Engineer: The target is an XRE family transcriptional regulator from Eubacteriales.

Target sequence: MLFHEKLRELRVAKGFSQHFVAQQLRINDRSYQNYEYGKREPNIDTLILLSAIFKVSLDELLCRDDFLKSHEVCVDEH

Starting binder: SKEALEDLKTALQDYGDVMDYAKRKGVEPPPEGLEFAKREIDELFARVKREHGDVGEEIRRVWKKDRKAGLRLTDEYIEAAEQ

Computed backbone of the complex, before any changes:
Amino acid sequence: MLFHEKLRELRVAKGFSQHFVAQQLRINDRSYQNYEYGKREPNIDTLILLSAIFKVSLDELLCRDDFLKSHEVCVDEH
Amino acid sequence: SKEALEDLKTALQDYGDVMDYAKRKGVEPPPEGLEFAKREIDELFARVKREHGDVGEEIRRVWKKDRKAGLRLTDEYIEAAEQ
Repeated sequence: MLFHEKLRELRVAKGFSQHFVAQQLRINDRSYQNYEYGKREPNIDTLILLSAIFKVSLDELLCRDDFLKSHEVCVDEH
Repeated sequence: SKEALEDLKTALQDYGDVMDYAKRKGVEPPPEGLEFAKREIDELFARVKREHGDVGEEIRRVWKKDRKAGLRLTDEYIEAAEQ
């Protein structure tokens, strides 16, 4: 699963609109939509805020294990 | 302007996606997010009423009956506004 797909899944699972999440991040709707559409990647501060909003670890939010597996990196503990 | 209609479309899509996800997972949509989404949709319908007249009321009626039909109707009005 890609980050932008995970982002949408987490939002929809929480029952949030894109506008609600954009407001929590204090960014405009277009900027948030670009994250979900895979057109832009959030900076580190925004990722930390997103992990707090969705109440998930950064490893889950970033799809760390999926990313490492697709790049043929051995994942021992996650 | 067509911006209000585009914002309404996005809000209606997001609401539908939330409801479809919850149904697929066999869970209730979380009430806090859902209440905000409903309020957002009501505010957008009011904005569409101010900017486009009774178009919003037609969209609401169609959308409550069939969410996909409501989204298609919203798209038709967005396209008309681009002309």

Analyst: Every structure and binding outcome here is a prediction from a modelled interface, not a measurement.

Engineer: The first variant is Gly33Arg, in the binder's second helix. The glycine just grazes target Lys14, Gly15 and Phe16. What happens?

Analyst: Predicted binding is much weaker, and no reliable bound arrangement emerges. A long, charged side chain probably crowds this close approach to the target. The starting design remains the baseline.

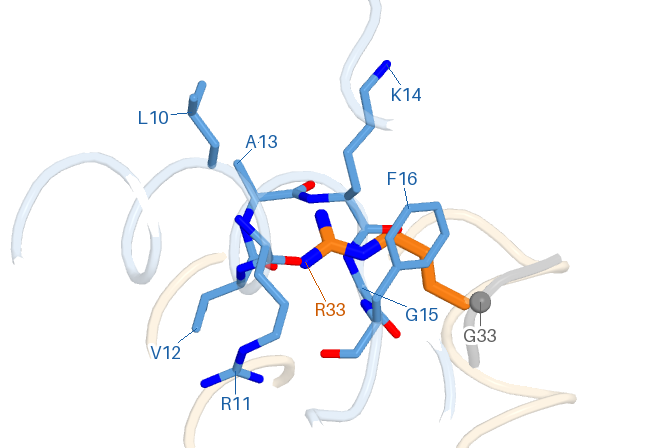
Gly33Arg overlaid on the baseline pose near target Lys14, Gly15 and Phe16, with the old side chain gray, the new one orange and target residues blue. In every panel, a dashed line is a polar contact in that particular model; the discussion ignores those that don't recur across predictions.

Engineer: What about Thr10Gln, Asp14Met and Phe36Gly? In the first helix, Thr10 brushes target Gln18 and Gln33, while Asp14 forms a salt bridge with target Arg11, lies against Ser17 and Gln18, and hydrogen-bonds to Gln18's backbone. Phe36 rests on target His19 and Phe20.

Analyst: This comes out far behind in the prediction, with no dependable placement. Methionine cannot form the salt bridge and glycine removes a packing surface, though their effects can't be separated.

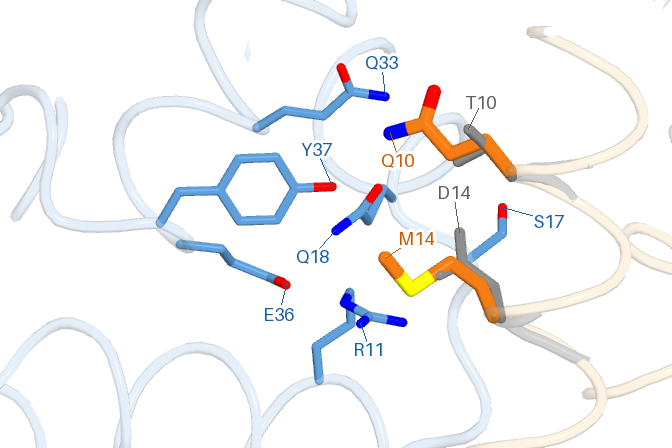
Asp14Met and Thr10Gln overlaid on the baseline pose near target Arg11, Gln18 and Gln33.

Engineer: Next are Val18Ile, Gly33Glu and Phe36Met. Val18, in the first helix, sits against target Val12 and Gly15.

Analyst: Predicted affinity is far lower, and the binding geometry is uncertain. Extra bulk at 18 and 33 may crowd target Gly15, but no replacement is isolated.

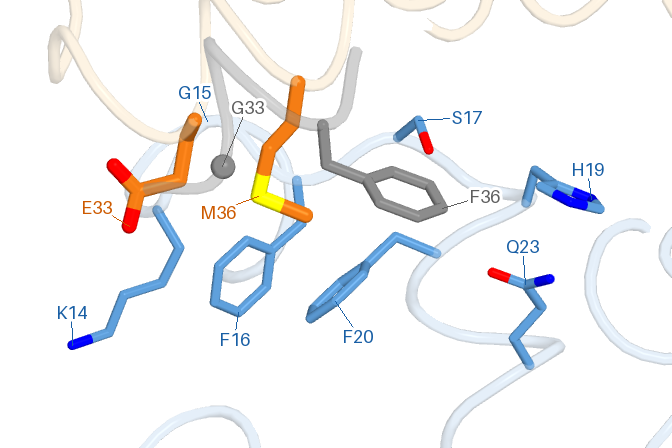
Phe36Met and Gly33Glu near target Gly15, Phe16, His19 and Phe20.

Engineer: And Gln13Met with Ala69Glu? These lie in the first and fourth helices, and neither steadily touches the target.

Analyst: The pair is expected to help and becomes the baseline. Neither new residue makes steady contact either, so the contacts don't explain the gain.

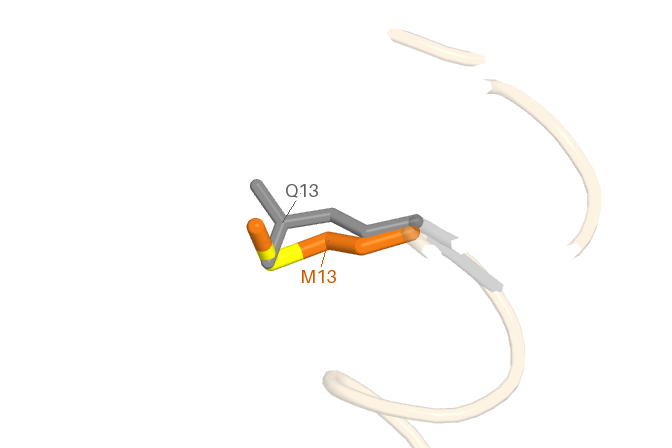
Gln13Met, with no target residue close enough to draw.

Engineer: Now Asp14Thr with Gly33Leu. In this baseline, Asp14 has its earlier contacts plus another hydrogen bond to target Gln18, and Gly33 still skims the target.

Analyst: The modelled interaction gets much weaker, with no convincing complex. Threonine lacks the charge to pair with target Arg11, and leucine may be too bulky at 33. Either could be responsible.

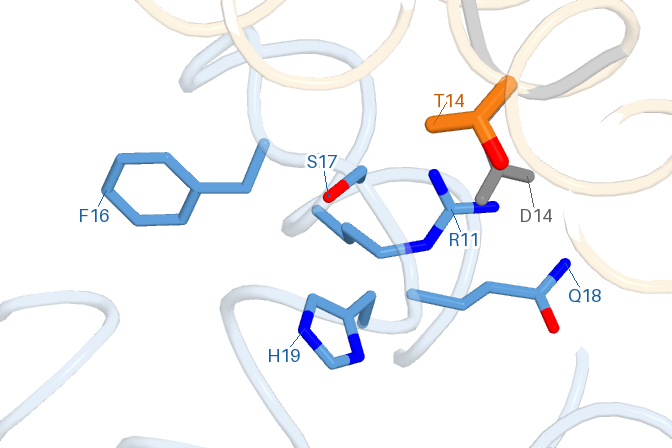
Asp14Thr overlaid on the baseline pose near target Arg11, Ser17 and Gln18.

Engineer: How does Glu69Arg do, reversing a charge that has no steady target partner?

Analyst: It comes out behind in the prediction, so Glu69 stays. Arginine finds no partner either. Overall charge or the binder's own fold could matter, but the contacts offer no answer.

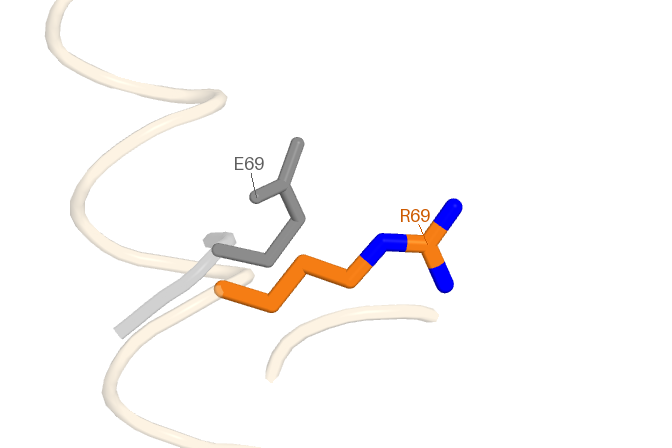
Glu69Arg, with no target residue near enough to show.

Engineer: Take Val18Met, Tyr21Asn and Gly33Ser. Tyr21, in the first helix, covers target Glu9, Val12 and Ala13, beside Val18's patch.

Analyst: Predicted binding is far weaker, and the binder has no trustworthy position. Trading a broad ring for a small polar group plausibly uncovers target Val12 and Ala13, though the other replacements may contribute.

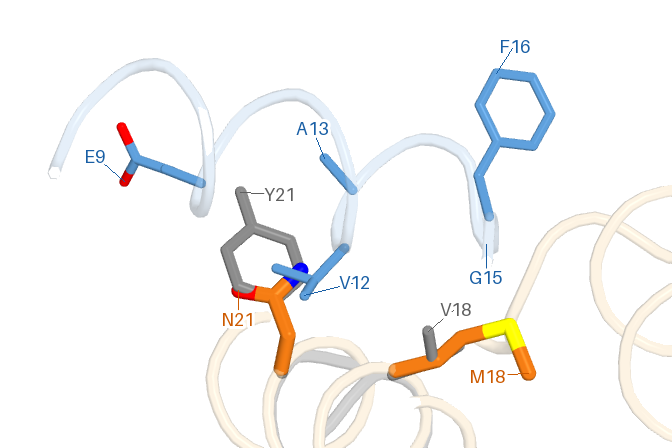
Tyr21Asn and Val18Met overlaid on the baseline pose near target Glu9, Val12, Ala13 and Gly15.

Engineer: What of Asp14Glu, Val18Asp and Glu40Ile? Besides the Asp14 and Val18 contacts, this involves Glu40 in the second helix, which hydrogen-bonds to target Ser17 and leans on His19.

Analyst: Together they are expected to hurt badly, and no clear binding mode appears. Aspartate puts charge against nonpolar target Val12, and isoleucine's side chain cannot hydrogen-bond. Both are possible causes, as is the longer acid at 14.

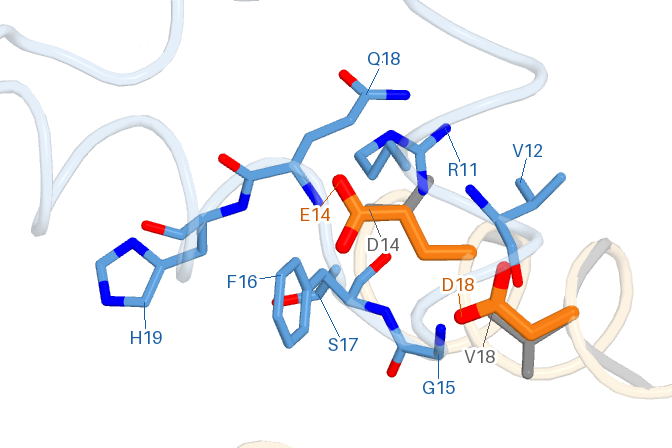
Asp14Glu and Val18Asp overlaid on the baseline pose near target Arg11, Val12, Gly15 and Gln18.

Engineer: Then Tyr21His alone, changing the ring that lies across target Glu9, Val12 and Ala13?

Analyst: Predicted affinity is lower. Histidine still meets target Val12 and Ala13 but loses Glu9. The smaller, more polar ring probably covers this helical surface less well.

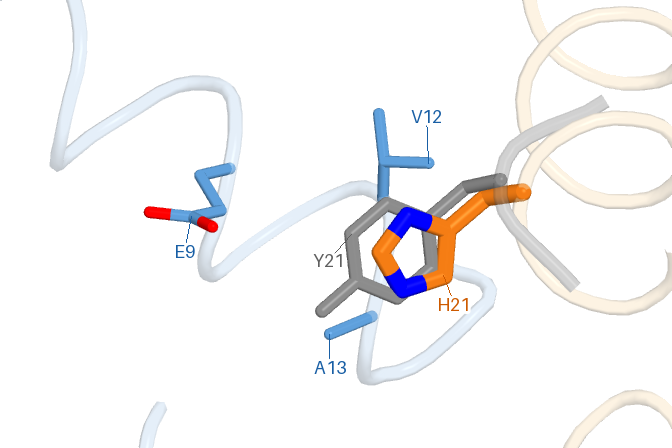
Tyr21His near target Glu9, Val12 and Ala13.

Engineer: And Asp14Glu by itself, at the residue linking target Arg11, Ser17 and Gln18?

Analyst: The modelled interaction gets far weaker, without a credible docked structure. The charge is unchanged, so geometry is the likely issue. One extra carbon may keep the carboxylate from fitting between target Arg11 and the Gln18 backbone.

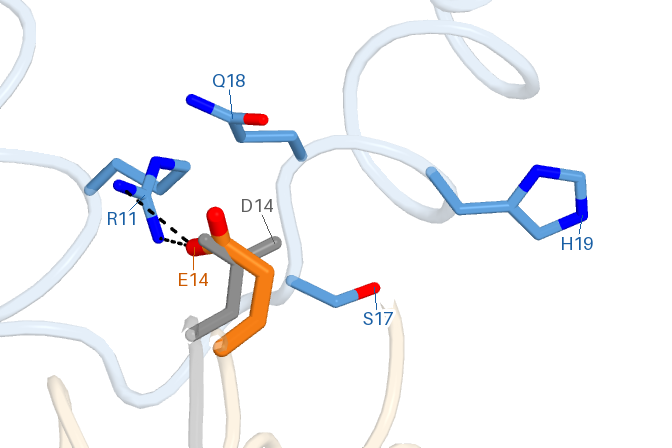
Asp14Glu near target Arg11, Ser17, Gln18 and His19.

Engineer: Consider Asp14Leu, Val18Trp and Glu40Ser, at the residues meeting target Arg11, Val12 and Ser17, respectively.

Analyst: That variant comes out well behind in the prediction, its placement unresolved. Leucine offers no polar bonds, tryptophan may be too large, and serine may not reach target Ser17. The blame can't be divided.

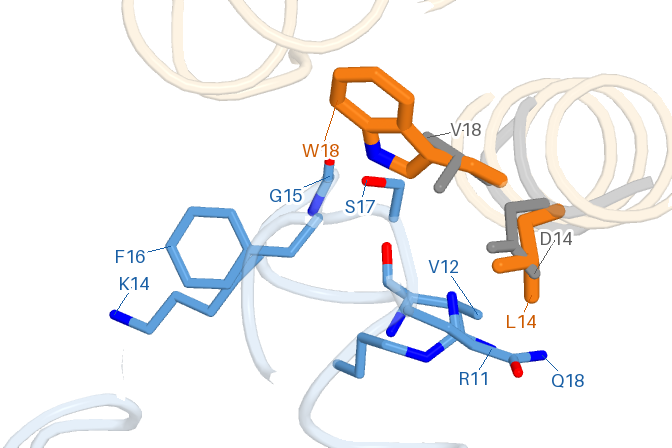
Asp14Leu and Val18Trp overlaid on the baseline pose near target Arg11, Val12, Gly15 and Gln18.

Engineer: What about Leu34Arg, Phe36Leu and Glu40Leu, all in the second helix? Leu34 lightly touches target Gly15, Phe36 now rests only on Phe20, and Glu40 meets Ser17 and His19.

Analyst: Predicted affinity is much lower, and no firm pose is found. Losing the hydrogen bond to target Ser17 could contribute, as could a new charge at 34 that unsettles the binder's packing.

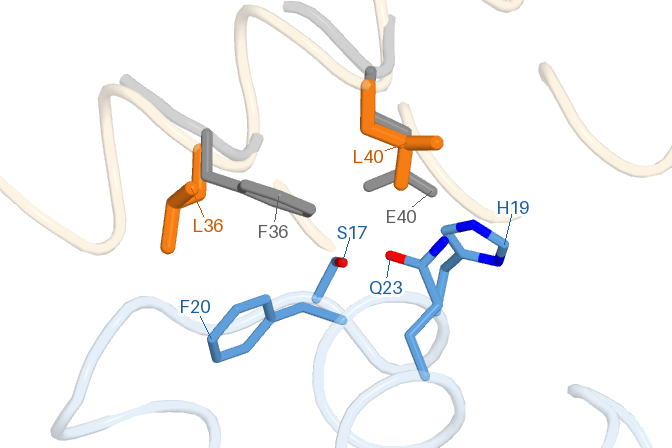
Glu40Leu and Phe36Leu near target Ser17, His19 and Phe20.

Engineer: Next come Val18Thr, Tyr21Ala and Leu34Met. Val18 and Tyr21 share target Val12, and Leu34 is at the edge of target Gly15.

Analyst: These are expected to hurt considerably, leaving the bound structure in doubt. A polar group at 18 and a missing ring at 21 may together strip the nonpolar cover from target Val12.

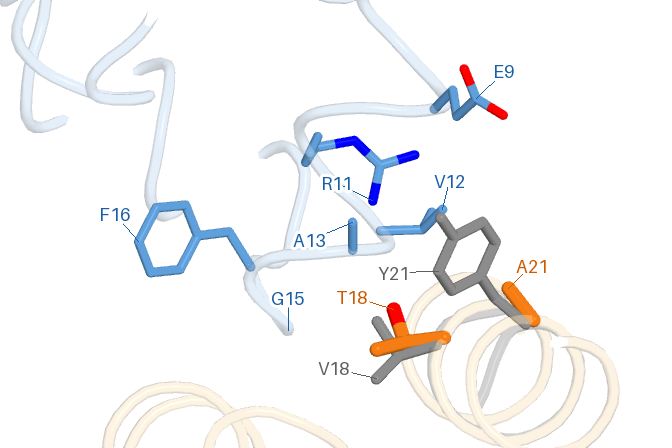
Val18Thr and Tyr21Ala overlaid on the baseline pose near target Val12, Ala13 and Gly15.

Engineer: How about Asp17Glu, Pro30Val and Leu34Tyr? Asp17, in the first helix, packs against target Arg8 and forms a salt bridge with it. Pro30, in a loop, touches target Lys14, and Leu34 grazes Gly15.

Analyst: Predicted binding is much weaker, with no settled orientation. The longer acid, a looser loop or the bulkier ring could each disturb the fit.

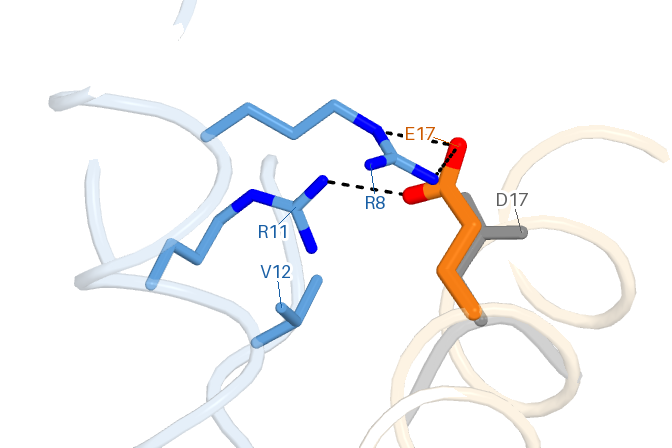
Asp17Glu near target Arg8, Arg11 and Val12.

Engineer: And Ala37Leu? That second-helix alanine has no steady contact with the target.

Analyst: It comes out ahead in the prediction and joins the baseline. Leucine now packs against target Ser17, probably filling space that alanine was too short to reach.

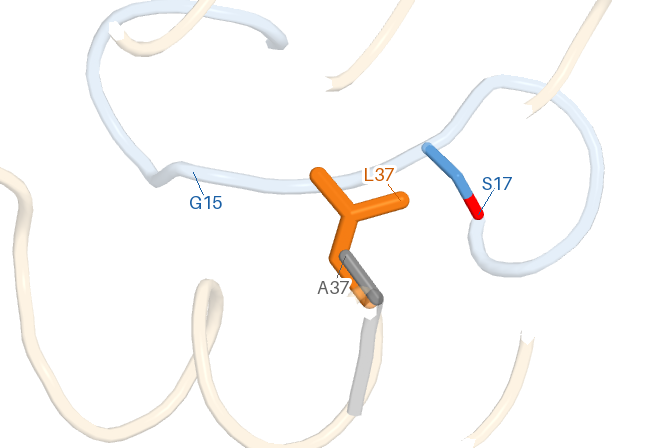
Ala37Leu near target Gly15 and Ser17.

Engineer: Now Gly33Pro, Phe36Arg and Lys65Arg. Gly33 skims target Lys14, Gly15 and Phe16, Phe36 lies on target Phe20, and Lys65, in the third helix, has no steady target contact.

Analyst: The modelled interaction gets stronger, and all three carry forward. Pro33 nestles against target Gly15 and Phe16, Arg36 keeps the contact with Phe20, and Arg65 gains none. Proline's compact ring may fit where longer side chains would crowd, and could steady the start of the helix. Arginine can also lie against an aromatic ring. Still, no single replacement can take the credit.

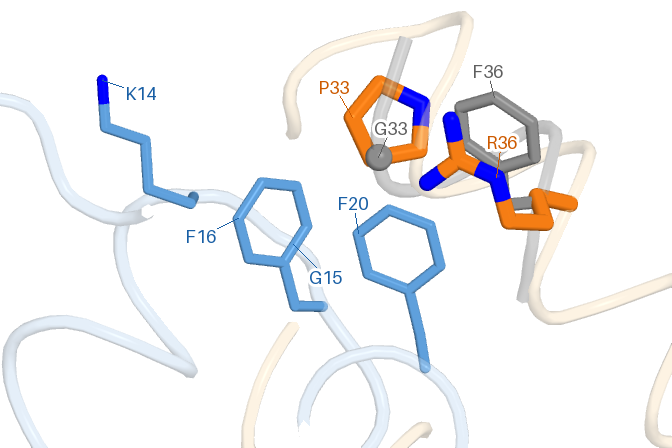
Gly33Pro and Phe36Arg near target Gly15, Phe16 and Phe20.

Engineer: What do Leu44Ala, in the second helix, and Arg65Lys do? Neither residue steadily touches the target.

Analyst: Predicted affinity is essentially unchanged, so the baseline keeps Leu44 and Arg65. The new residues make no steady contact either. This suggests that the previous gain came mainly from positions 33 or 36, or both.

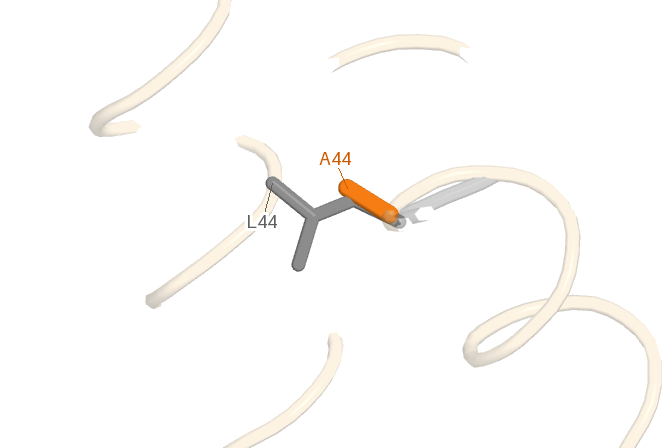
Leu44Ala, with no target residue within drawing range.

Engineer: And Asp14Ser, where the aspartate pairs with target Arg11, contacts Ser17 and Gln18, and bonds to Gln18's backbone?

Analyst: Predicted binding is weaker, so Asp14 stays. Serine keeps the contact with target Ser17 and the backbone hydrogen bond, but loses the salt bridge and the packing against Gln18. Binder Asp17 picks up target Arg11, and binder Thr10 hydrogen-bonds to target Gln33. A short polar residue apparently fits, but these new bonds don't seem to make up the loss.

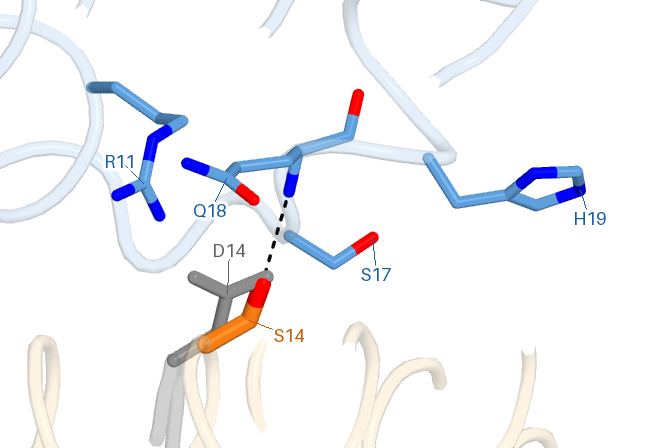
Asp14Ser near target Arg11, Ser17, Gln18 and His19.

Engineer: Which design is best overall?

Analyst: The one carrying Gln13Met, Gly33Pro, Phe36Arg, Ala37Leu, Lys65Arg and Ala69Glu. Its predicted binding is far stronger than the starting design's, and its interface is modelled with confidence.

Final binder: SKEALEDLKTALMDYGDVMDYAKRKGVEPPPEPLERLKREIDELFARVKREHGDVGEEIRRVWKRDRKEGLRLTDEYIEAAEQ

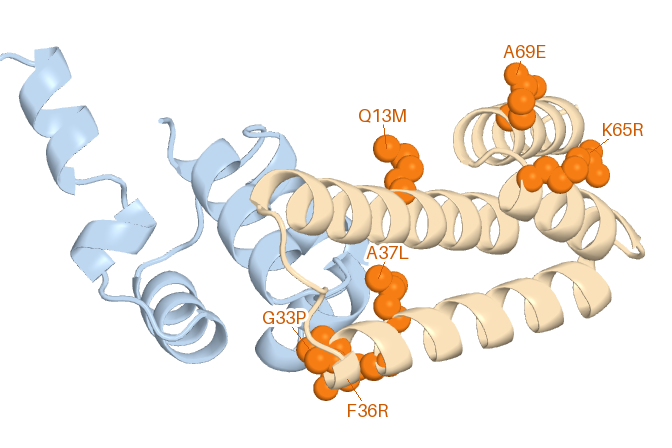
The final complex, with the target pale blue, the binder pale orange and side chains that differ from the start as orange spheres.

Engineer: So what does this target want from a binder?

Analyst: The predictions favor short acids facing its arginines: binder Asp14 for target Arg11 and the Gln18 backbone, and Asp17 for target Arg8. The evidence is clearest at 14, where both glutamate and serine fall short. They also favor nonpolar cover for target Val12 and its neighbors, from a compact Val18 and a broad Tyr21.

Along the target's stretch from Lys14 to Phe20, the favored binder has Pro30 on Lys14, Pro33 on Gly15 and Phe16, Arg36 on Phe20, and Glu40 hydrogen-bonded to Ser17. Leucine is preferred over alanine at 37. Away from the interface, glutamate is preferred over arginine at 69, for unclear reasons.

The predictions argue against lengthening or neutralizing Asp14, shrinking Tyr21, or placing a long charged side chain at 33. Changes at 17, 18, 30, 34 and 40 also look risky, though they appear only in combinations. Binder Asp7 remains near the like-charged target Asp29, a possible repulsion that no variant tests.